The target is an HTH cro/C1-type domain-containing protein from Levilactobacillus.

Target sequence: MANISFDDFLNDRLNDPQERKLFEEANVKFEVGYQLYQARQKANLSRQQLAQKVGLSANDIGQIERGEEVPLKTLQQVANGLDLKLTWNLESIIS

Starting antibody Fv, with each chain numbered sequentially: VH: QVQLVQSGAEVKKPGASVKVSCKASGYTFTNGLMHWVRQAPGQGLEYMGWIDPEDGDTNYAQKFQGRVTMTRDTSISTVYMEVRRLRSDDTAVYYCATGRYLLYVWGQGTLVTVSS VL: DIVMTQSPSSLSASVGDRVTITCRASQNVGNLLHWYQHEPGKAPKLLIYAASNLAGGVTSRFSGSGSGTDFTLTISTLQPEDFATYYCLQYSPSNSTFGGGTKVDIK

Structure prediction before any mutation:
Amino acid sequence: MANISFDDFLNDRLNDPQERKLFEEANVKFEVGYQLYQARQKANLSRQQLAQKVGLSANDIGQIERGEEVPLKTLQQVANGLDLKLTWNLESIIS
Amino acid sequence: QVQLVQSGAEVKKPGASVKVSCKASGYTFTNGLMHWVRQAPGQGLEYMGWIDPEDGDTNYAQKFQGRVTMTRDTSISTVYMEVRRLRSDDTAVYYCATGRYLLYVWGQGTLVTVSS
Amino acid sequence: DIVMTQSPSSLSASVGDRVTITCRASQNVGNLLHWYQHEPGKAPKLLIYAASNLAGGVTSRFSGSGSGTDFTLTISTLQPEDFATYYCLQYSPSNSTFGGGTKVDIK
Repeated sequence: MANISFDDFLNDRLNDPQERKLFEEANVKFEVGYQLYQARQKANLSRQQLAQKVGLSANDIGQIERGEEVPLKTLQQVANGLDLKLTWNLESIIS
Repeated sequence: QVQLVQSGAEVKKPGASVKVSCKASGYTFTNGLMHWVRQAPGQGLEYMGWIDPEDGDTNYAQKFQGRVTMTRDTSISTVYMEVRRLRSDDTAVYYCATGRYLLYVWGQGTLVTVSS
Repeated sequence: DIVMTQSPSSLSASVGDRVTITCRASQNVGNLLHWYQHEPGKAPKLLIYAASNLAGGVTSRFSGSGSGTDFTLTISTLQPEDFATYYCLQYSPSNSTFGGGTKVDIK
């Protein structure tokens, strides 16, 4: 039985680009958490190693990756530790 | 194919403990949380909590705090859920389910019967 | 805990009927509300995720709507395979809860 990432599994079910975009827009905190998880994995760091690098606890890293509410400052701190820049745009949802 | 396979039915006496296993296959075990849900006879679904296989962190619903322990063994892609100090109202079918933001793939369920 | 109040608790309907089931949350849950179908002897099955998105492989007879505190699952044309119990779940990393369920029986 082949292993696939959970993101690949979910993408197979959400293959309509329009529906995927709407899902991602509605769930920004979970998407950011997942992208940080992927970046940490690619950097070959444990949650504890990343936490030590950025001055947080392993529990803090886990909360962020699971999409729990955290201060924006904390998200930026973790992203910086992974050599990522956290940016965002605010767009009108009313035309 | 993503699959969760649970251990078999159990019969226990009040005051005992039960430990149900859930073996995952077909995906990277650490990519999603493992959730536990139960259903007592004639009742609805009841959420119990989750374990994060990445580091073993857990979160338990308030009702189960103090009686439930979840653990994992990443070497065999298996999660364990233990209920201690069993009572007759712990009789239920126990399900594991995986997902990051939803309970997407479910195990087949494990009937636990608590009777004197 | 967030209380999910689901109504009705049961209903009887005929094949071909339009069925509407509601969930009300005790506080704002955004759109992190999912709908599950549960047949006795089987594992629950995801129908709708994030209030209104149809899960893969689920017939378009099912639809969901709502946000915040009031949510609706609709079955447009009830089929024999739709007789089951339906549950809403509000998802939260720290406090997920199911509604009480709605049993849909054949009339």

All structures and binding effects here are predictions from modelled interfaces, not measurements.

Trial 1. Would swapping the starting design for one with light-chain alanine 50 to glycine and asparagine 53 to tyrosine improve predicted binding?

Result: Yes, an improvement. In CDR-L2, Asn53 only grazes target Phe23, whereas Tyr53 packs against both Phe23 and Glu19. Gly50 gives up most of alanine's contact with Phe23, and the pose shifts. The aromatic ring plausibly covers this patch better, though neither mutation is tested alone. Both enter the baseline, the best design so far.

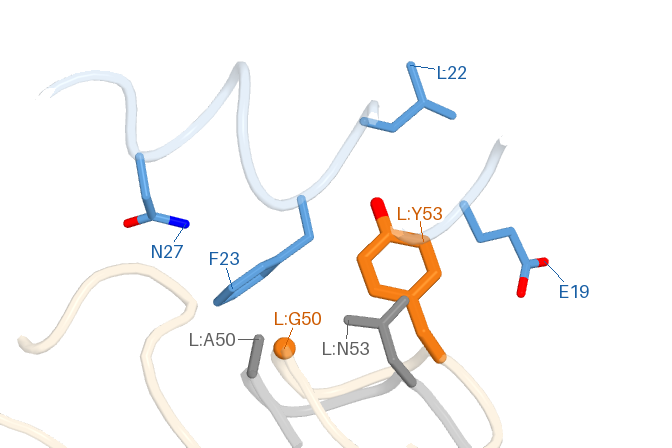
Light-chain Gly50 and Tyr53 near target Glu19, Leu22, Phe23 and Asn27, with old side chains gray, new ones orange and target residues blue. Only one of the repeated predictions is pictured each time, with dashes for its possible hydrogen bonds; the text follows the consensus of the predictions, so the two can differ.

Trial 2. Would light-chain asparagine 31 to serine with tyrosine 53 to asparagine be a step backward?

Result: Yes, predicted binding worsens greatly. Asn31 in CDR-L1 packs on target Phe23 and hydrogen-bonds to Asn27, and the shorter serine does neither. Asn53 only brushes target Glu19 and Phe23, and the pose moves. Loosening both holds on Phe23 is a likely cause.

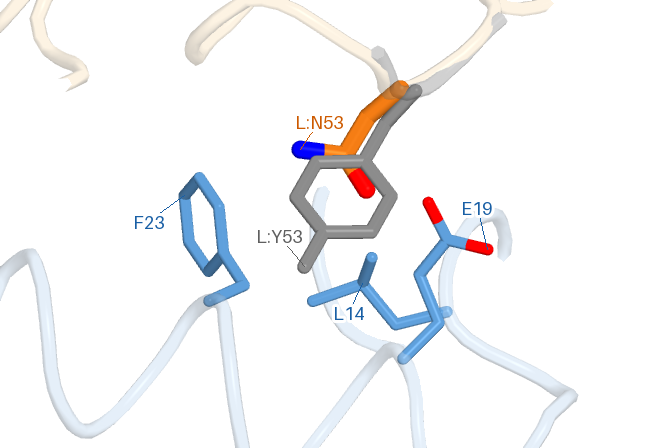
Light-chain tyrosine 53 to asparagine near target Leu14, Glu19 and Phe23, with the old binder laid onto the new pose.

Trial 3. Is the heavy-chain glutamate 54 to serine variant predicted to bind more tightly or more loosely than the baseline?

Result: Far more loosely. Glu54 in CDR-H2 forms a salt bridge with target Arg40, hydrogen-bonds to Gln41 and packs on Tyr37 and Arg47. Serine manages only a hydrogen bond to Arg47. This basic patch appears to need glutamate's reach and negative charge.

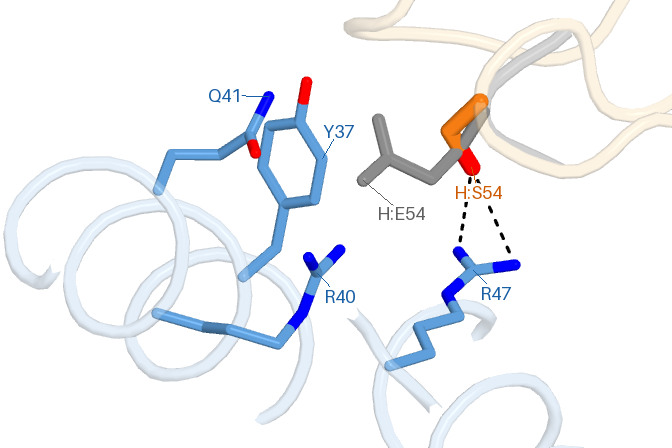
Heavy-chain glutamate 54 to serine beside target Tyr37, Arg40, Gln41 and Arg47.

Trial 4. Is predicted binding preserved with heavy-chain tyrosine 104 to leucine?

Result: Preserved and improved. Tyr104 in CDR-H3 touches target Phe9, Leu10, Arg13 and Leu14 and hydrogen-bonds to the Arg13 backbone. Leucine keeps just the packing on Phe9 and Arg13, but heavy-chain Arg100 gains salt bridges to target Glu24 and Glu31, and light-chain His34 reaches target Phe23. The smaller side chain may let its neighbours settle more favorably. Leu104 joins the baseline.

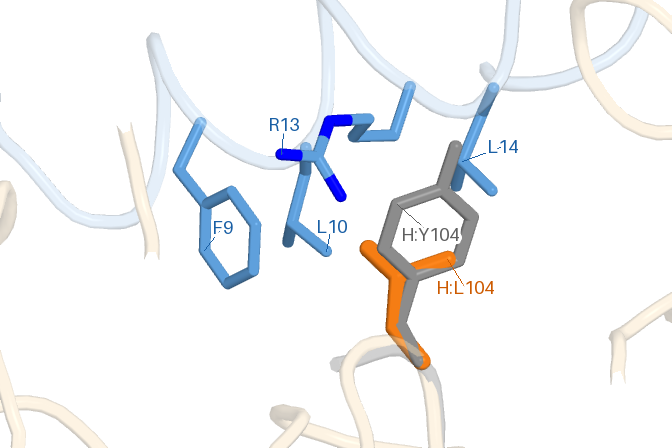
Heavy-chain tyrosine 104 to leucine beside target Phe9, Leu10, Arg13 and Leu14.

Trial 5. How would predicted binding shift with heavy-chain asparagine 31 to valine and leucine 33 to proline?

Result: It would probably strengthen. In CDR-H1, Val31 trades asparagine's hydrogen bonds to target Tyr37 and the Phe6 backbone for packing against Phe6, Tyr34 and Tyr37. Pro33 rests on target Arg66, as leucine does. A nonpolar side chain should suit that aromatic cluster, although proline may also help by stiffening the loop. Both mutations are carried forward.

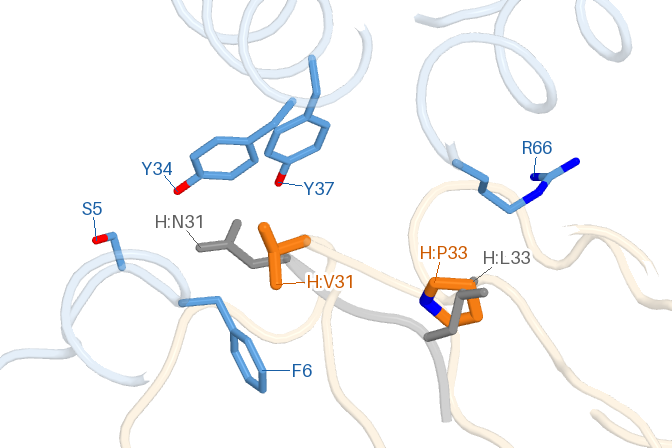
Heavy-chain Val31 and Pro33 near target Phe6, Tyr34, Tyr37 and Arg66.

Trial 6. Is light-chain tyrosine 53 to lysine with tyrosine 91 to glutamine a predicted gain, a loss or neutral?

Result: A large loss. Lys53 forms a salt bridge with target Glu19 but lacks tyrosine's packing on Leu22 and Phe23. In CDR-L3, Gln91 leaves target Phe30, and light-chain Pro93 loses contacts too. The new charge pair apparently cannot make up for the combined changes.

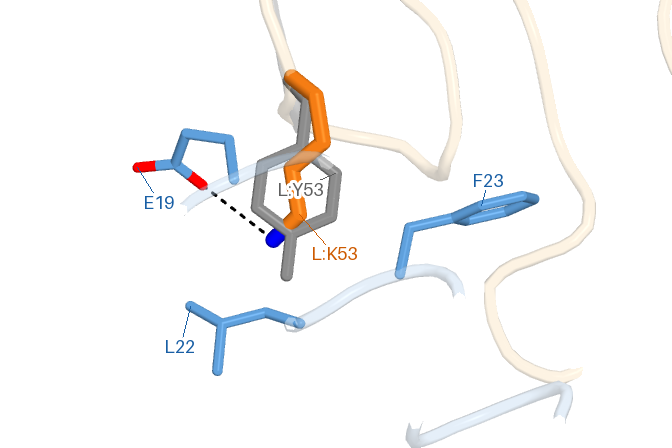
Light-chain tyrosine 53 to lysine beside target Glu19, Leu22 and Phe23.

Trial 7. Would adopting heavy-chain tryptophan 50 to tyrosine and light-chain tyrosine 49 to methionine improve predicted binding?

Result: No, a setback. Heavy-chain Tyr50 keeps tryptophan's packing on target Arg66 and adds a hydrogen bond. At light-chain framework position 49, methionine still touches target Leu14 and Phe23 but loses tyrosine's packing on Arg20 and hydrogen bond to its backbone. That loss is the likelier cause, though the pair is not separated.

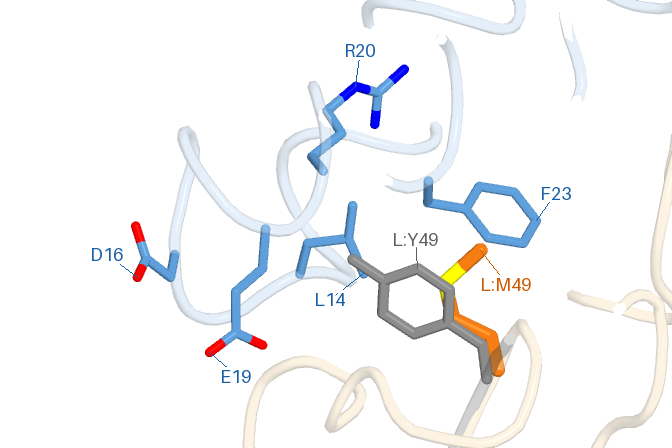
Light-chain tyrosine 49 to methionine near target Leu14, Arg20 and Phe23.

Trial 8. Would light-chain leucine 32 to phenylalanine with tyrosine 49 to arginine set this binder back?

Result: Yes, predicted binding worsens sharply. Phe32 keeps leucine's contacts with target Asn27 and Phe30 but exchanges Phe23 for Lys29. Arg49 abandons target Arg20 and hydrogen-bonds to the Asp12 backbone instead. Both replacements seem to fit less well around target Phe23.

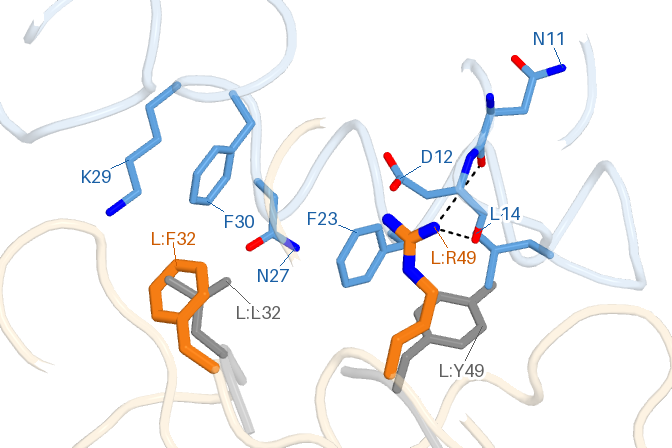
Light-chain Phe32 and Arg49 near target Asp12, Leu14, Phe23, Lys29 and Phe30.

Trial 9. With heavy-chain tyrosine 101 to asparagine and light-chain tyrosine 91 to alanine, is binding expected to be tighter or looser?

Result: Much looser. Tyr101 in CDR-H3 packs on target Leu10, Phe23, Glu24 and Phe30 and hydrogen-bonds to Arg20 and Glu24. Asparagine retains only the Phe30 contact, while Ala91 loses its own hold on that ring. Tyr101 probably matters because it offers both a broad nonpolar face and a polar tip.

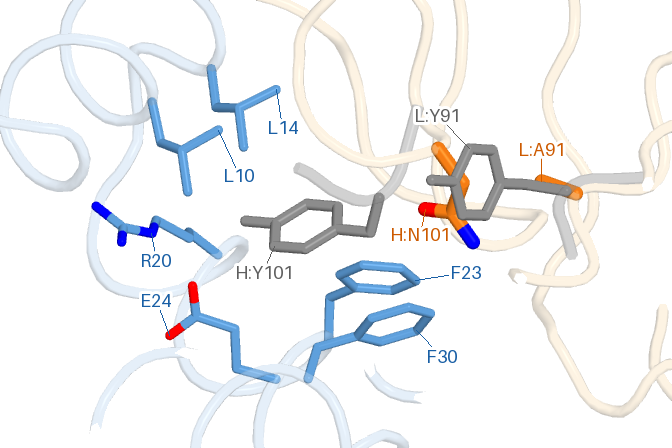
Heavy-chain Asn101 and light-chain Ala91 near target Leu10, Arg20, Phe23, Glu24 and Phe30.

Trial 10. Does predicted binding hold up with heavy-chain aspartate 52 to isoleucine?

Result: No, it is greatly reduced. Asp52 in CDR-H2 forms salt bridges with target Arg47 and Arg66, whereas isoleucine merely packs on Arg66. A nonpolar side chain cannot balance these positive charges, which likely explains the drop.

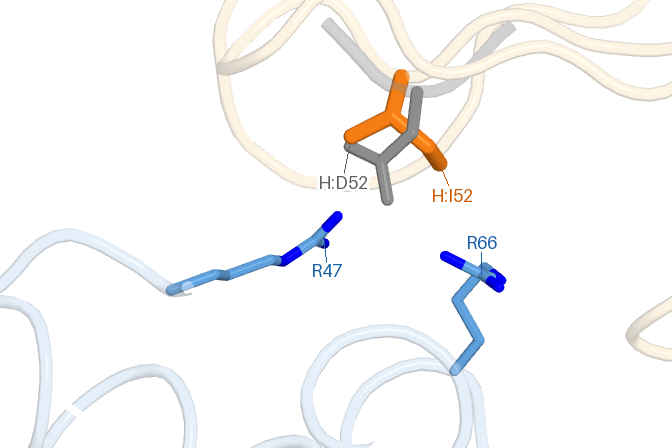
Heavy-chain aspartate 52 to isoleucine beside target Arg47 and Arg66.

Trial 11. How would predicted binding respond to heavy-chain leucine 102 to isoleucine?

Result: It would probably not shift. Either side chain packs on target Leu14, so this CDR-H3 position seems to accept both shapes. Heavy-chain Arg100 loses its contacts with target Asp7 and Leu10 without evident cost, suggesting that they are not essential. The baseline keeps Leu102.

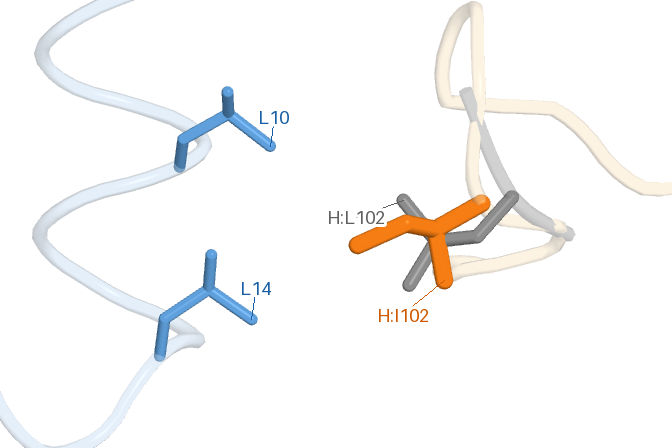
Heavy-chain leucine 102 to isoleucine beside target Leu10 and Leu14.

Trial 12. Should heavy-chain glycine 99 to aspartate with light-chain tyrosine 49 to tryptophan be labelled a predicted gain, a loss or neutral?

Result: A large loss. Trp49 keeps tyrosine's packing and adds target Glu19, but drops the hydrogen bond to the Arg20 backbone. Asp99, like glycine, hardly meets target Phe6, while heavy-chain Arg100 loses its salt bridges to target Asp7 and Glu31. The missing hydrogen bond or a disturbed CDR-H3 could be responsible.

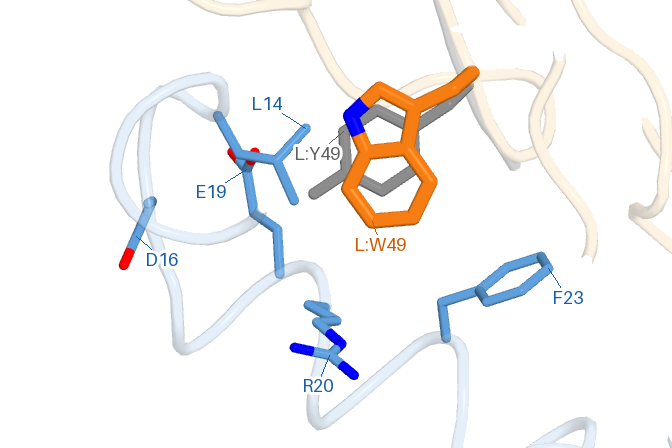
Light-chain tyrosine 49 to tryptophan near target Leu14, Glu19, Arg20 and Phe23.

Trial 13. Would replacing the baseline with the heavy-chain leucine 104 to phenylalanine, light-chain tyrosine 53 to lysine variant improve predicted binding?

Result: No, a setback. Phe104 stays on target Phe9 but exchanges Arg13 for Leu10, which heavy-chain Tyr101 no longer touches. This time Lys53 keeps the packing on target Glu19, Leu22 and Phe23 and adds a salt bridge to Glu19. The contacts do not clearly explain the decline, though a ring at 104 may crowd the loop.

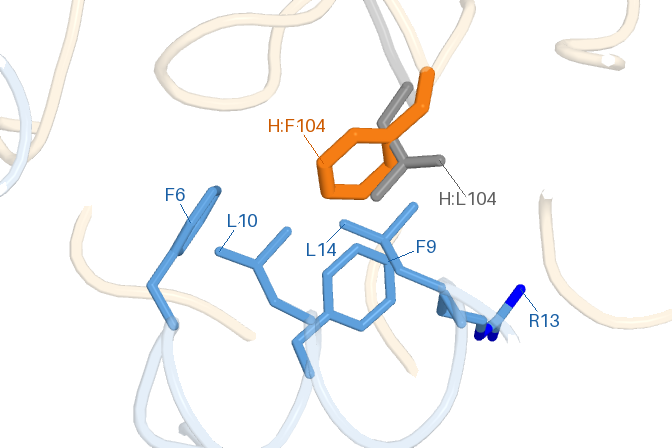
Heavy-chain leucine 104 to phenylalanine near target Phe9, Leu10 and Arg13.

Trial 14. Would heavy-chain glycine 99 to alanine with leucine 104 to methionine be a step backward?

Result: Yes, predicted binding is far worse. Neither new residue holds a steady target contact, so Leu104's packing on target Phe9 and Arg13 disappears. The pose shifts, and heavy-chain Gly26 loses its backbone hydrogen bond to target Ile4. The loop may need glycine's small size, leucine's branched shape or both.

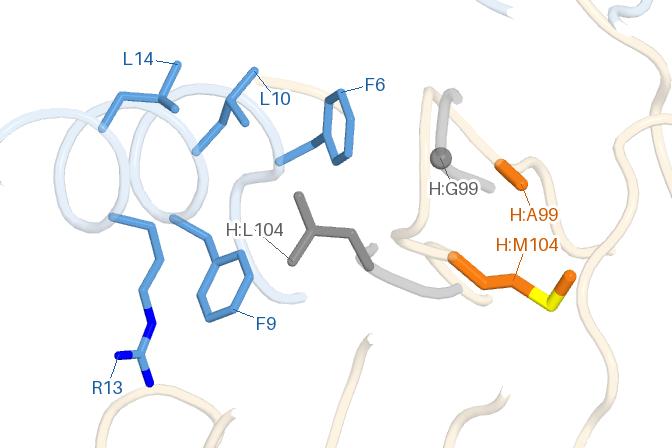
Heavy-chain Ala99 and Met104 near target Phe6, Phe9 and Arg13.

Trial 15. Do heavy-chain leucine 102 to tyrosine and valine 105 to tyrosine tighten or loosen predicted binding?

Result: They loosen it. Tyr102 leaves target Leu14 to pack on Phe23 and hydrogen-bond to Asn15. Tyr105 touches target Phe9, just as valine does. The added bulk may fit CDR-H3 poorly, or the Leu14 contact may be worth more than its replacements.

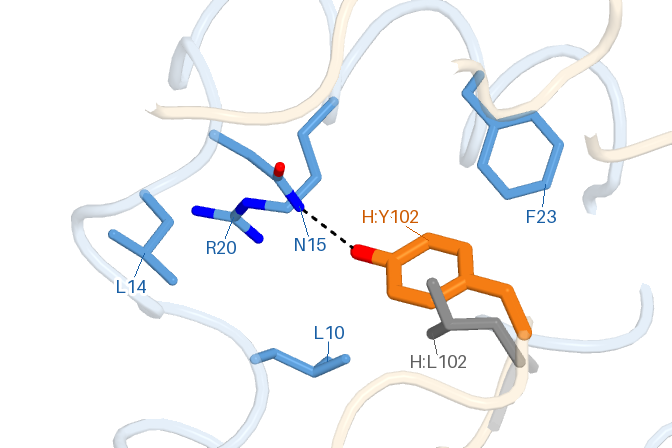
Heavy-chain leucine 102 to tyrosine near target Leu14, Asn15 and Phe23.

Trial 16. Is predicted binding preserved with light-chain leucine 32 to alanine and tyrosine 91 to glycine?

Result: No, it is much reduced. Leu32 spans target Phe23, Asn27 and Phe30, whereas alanine only skims the first two. Gly91 scarcely reaches target Phe30. Shrinking both side chains probably leaves this aromatic surface poorly covered.

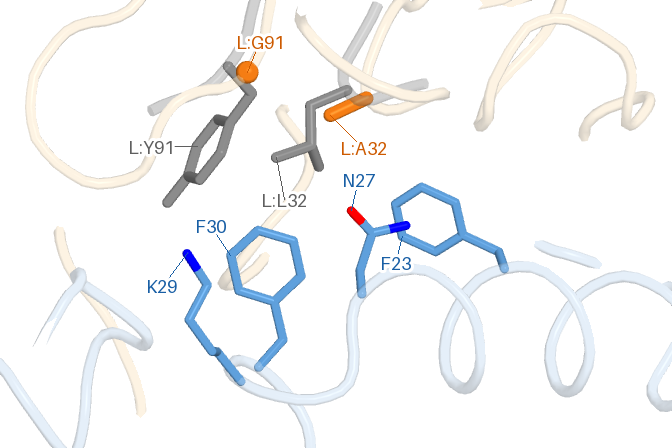
Light-chain Ala32 and Gly91 near target Phe23, Asn27 and Phe30.

Trial 17. How would predicted binding shift with light-chain glycine 50 to alanine and tyrosine 53 to asparagine?

Result: It would likely weaken. These mutations restore the starting residues. Ala50 regains packing on target Phe23, but Asn53 loses Leu22 and Phe23 and only grazes Glu19. A methyl group seems a poor substitute for the ring, in agreement with trial 1.

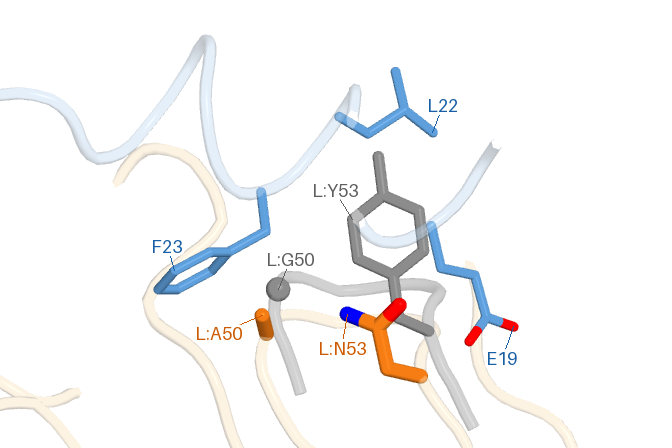
Light-chain Ala50 and Asn53 near target Glu19, Leu22 and Phe23.

Trial 18. Is heavy-chain valine 105 to alanine with light-chain tyrosine 91 to leucine a predicted gain, a loss or neutral?

Result: Neutral. Ala105 still packs on target Phe9, while Leu91 has no lasting contact with target Phe30. Tyr91's contact therefore looks dispensable here. The earlier losses involving position 91 may owe more to the accompanying mutations, or to losing nonpolar bulk there. The baseline stands.

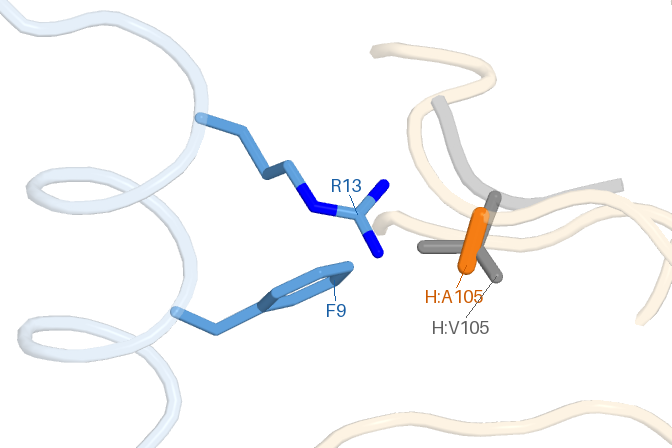
Heavy-chain valine 105 to alanine beside target Phe9 and Arg13.

The best design overall comes from trial 5 and carries heavy-chain Val31, Pro33 and Leu104 with light-chain Gly50 and Tyr53. It has a confidently modelled interface and is predicted to bind far better than the starting design.

Final sequence: VH: QVQLVQSGAEVKKPGASVKVSCKASGYTFTVGPMHWVRQAPGQGLEYMGWIDPEDGDTNYAQKFQGRVTMTRDTSISTVYMEVRRLRSDDTAVYYCATGRYLLLVWGQGTLVTVSS VL: DIVMTQSPSSLSASVGDRVTITCRASQNVGNLLHWYQHEPGKAPKLLIYGASYLAGGVTSRFSGSGSGTDFTLTISTLQPEDFATYYCLQYSPSNSTFGGGTKVDIK

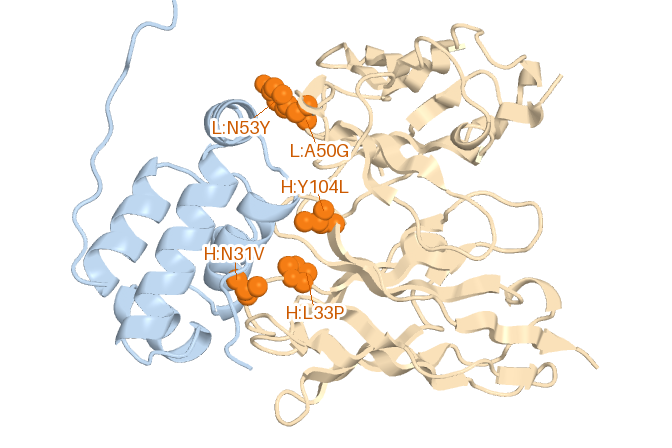
The final complex, with the target pale blue, the binder pale orange and side chains that differ from the start as orange spheres.

For this target, the predictions favor acidic side chains facing Arg40, Arg47 and Arg66. Heavy-chain Asp52 and Glu54 have the clearest support, with Asp55 and Asp57 adding salt bridges alongside them.

Elsewhere they favor well-fitted nonpolar packing. Target Phe23 and Phe30 and their neighbours are best served by heavy-chain Tyr101 and light-chain Leu32, Tyr49 and Tyr53, with light-chain Asn31 hydrogen-bonding to target Asn27. Compact heavy-chain side chains suit the other patches: Val31 against target Phe6, Tyr34 and Tyr37, leucine or isoleucine at 102 against Leu14, and Leu104 against Phe9 and Arg13.

The predictions argue against removing the CDR-H2 charges or stripping the packing around target Phe23. With less certainty, since the mutations come in pairs, they also argue against replacing heavy-chain Gly99 or light-chain Tyr49, and against adding rings at heavy-chain positions 102 and 105.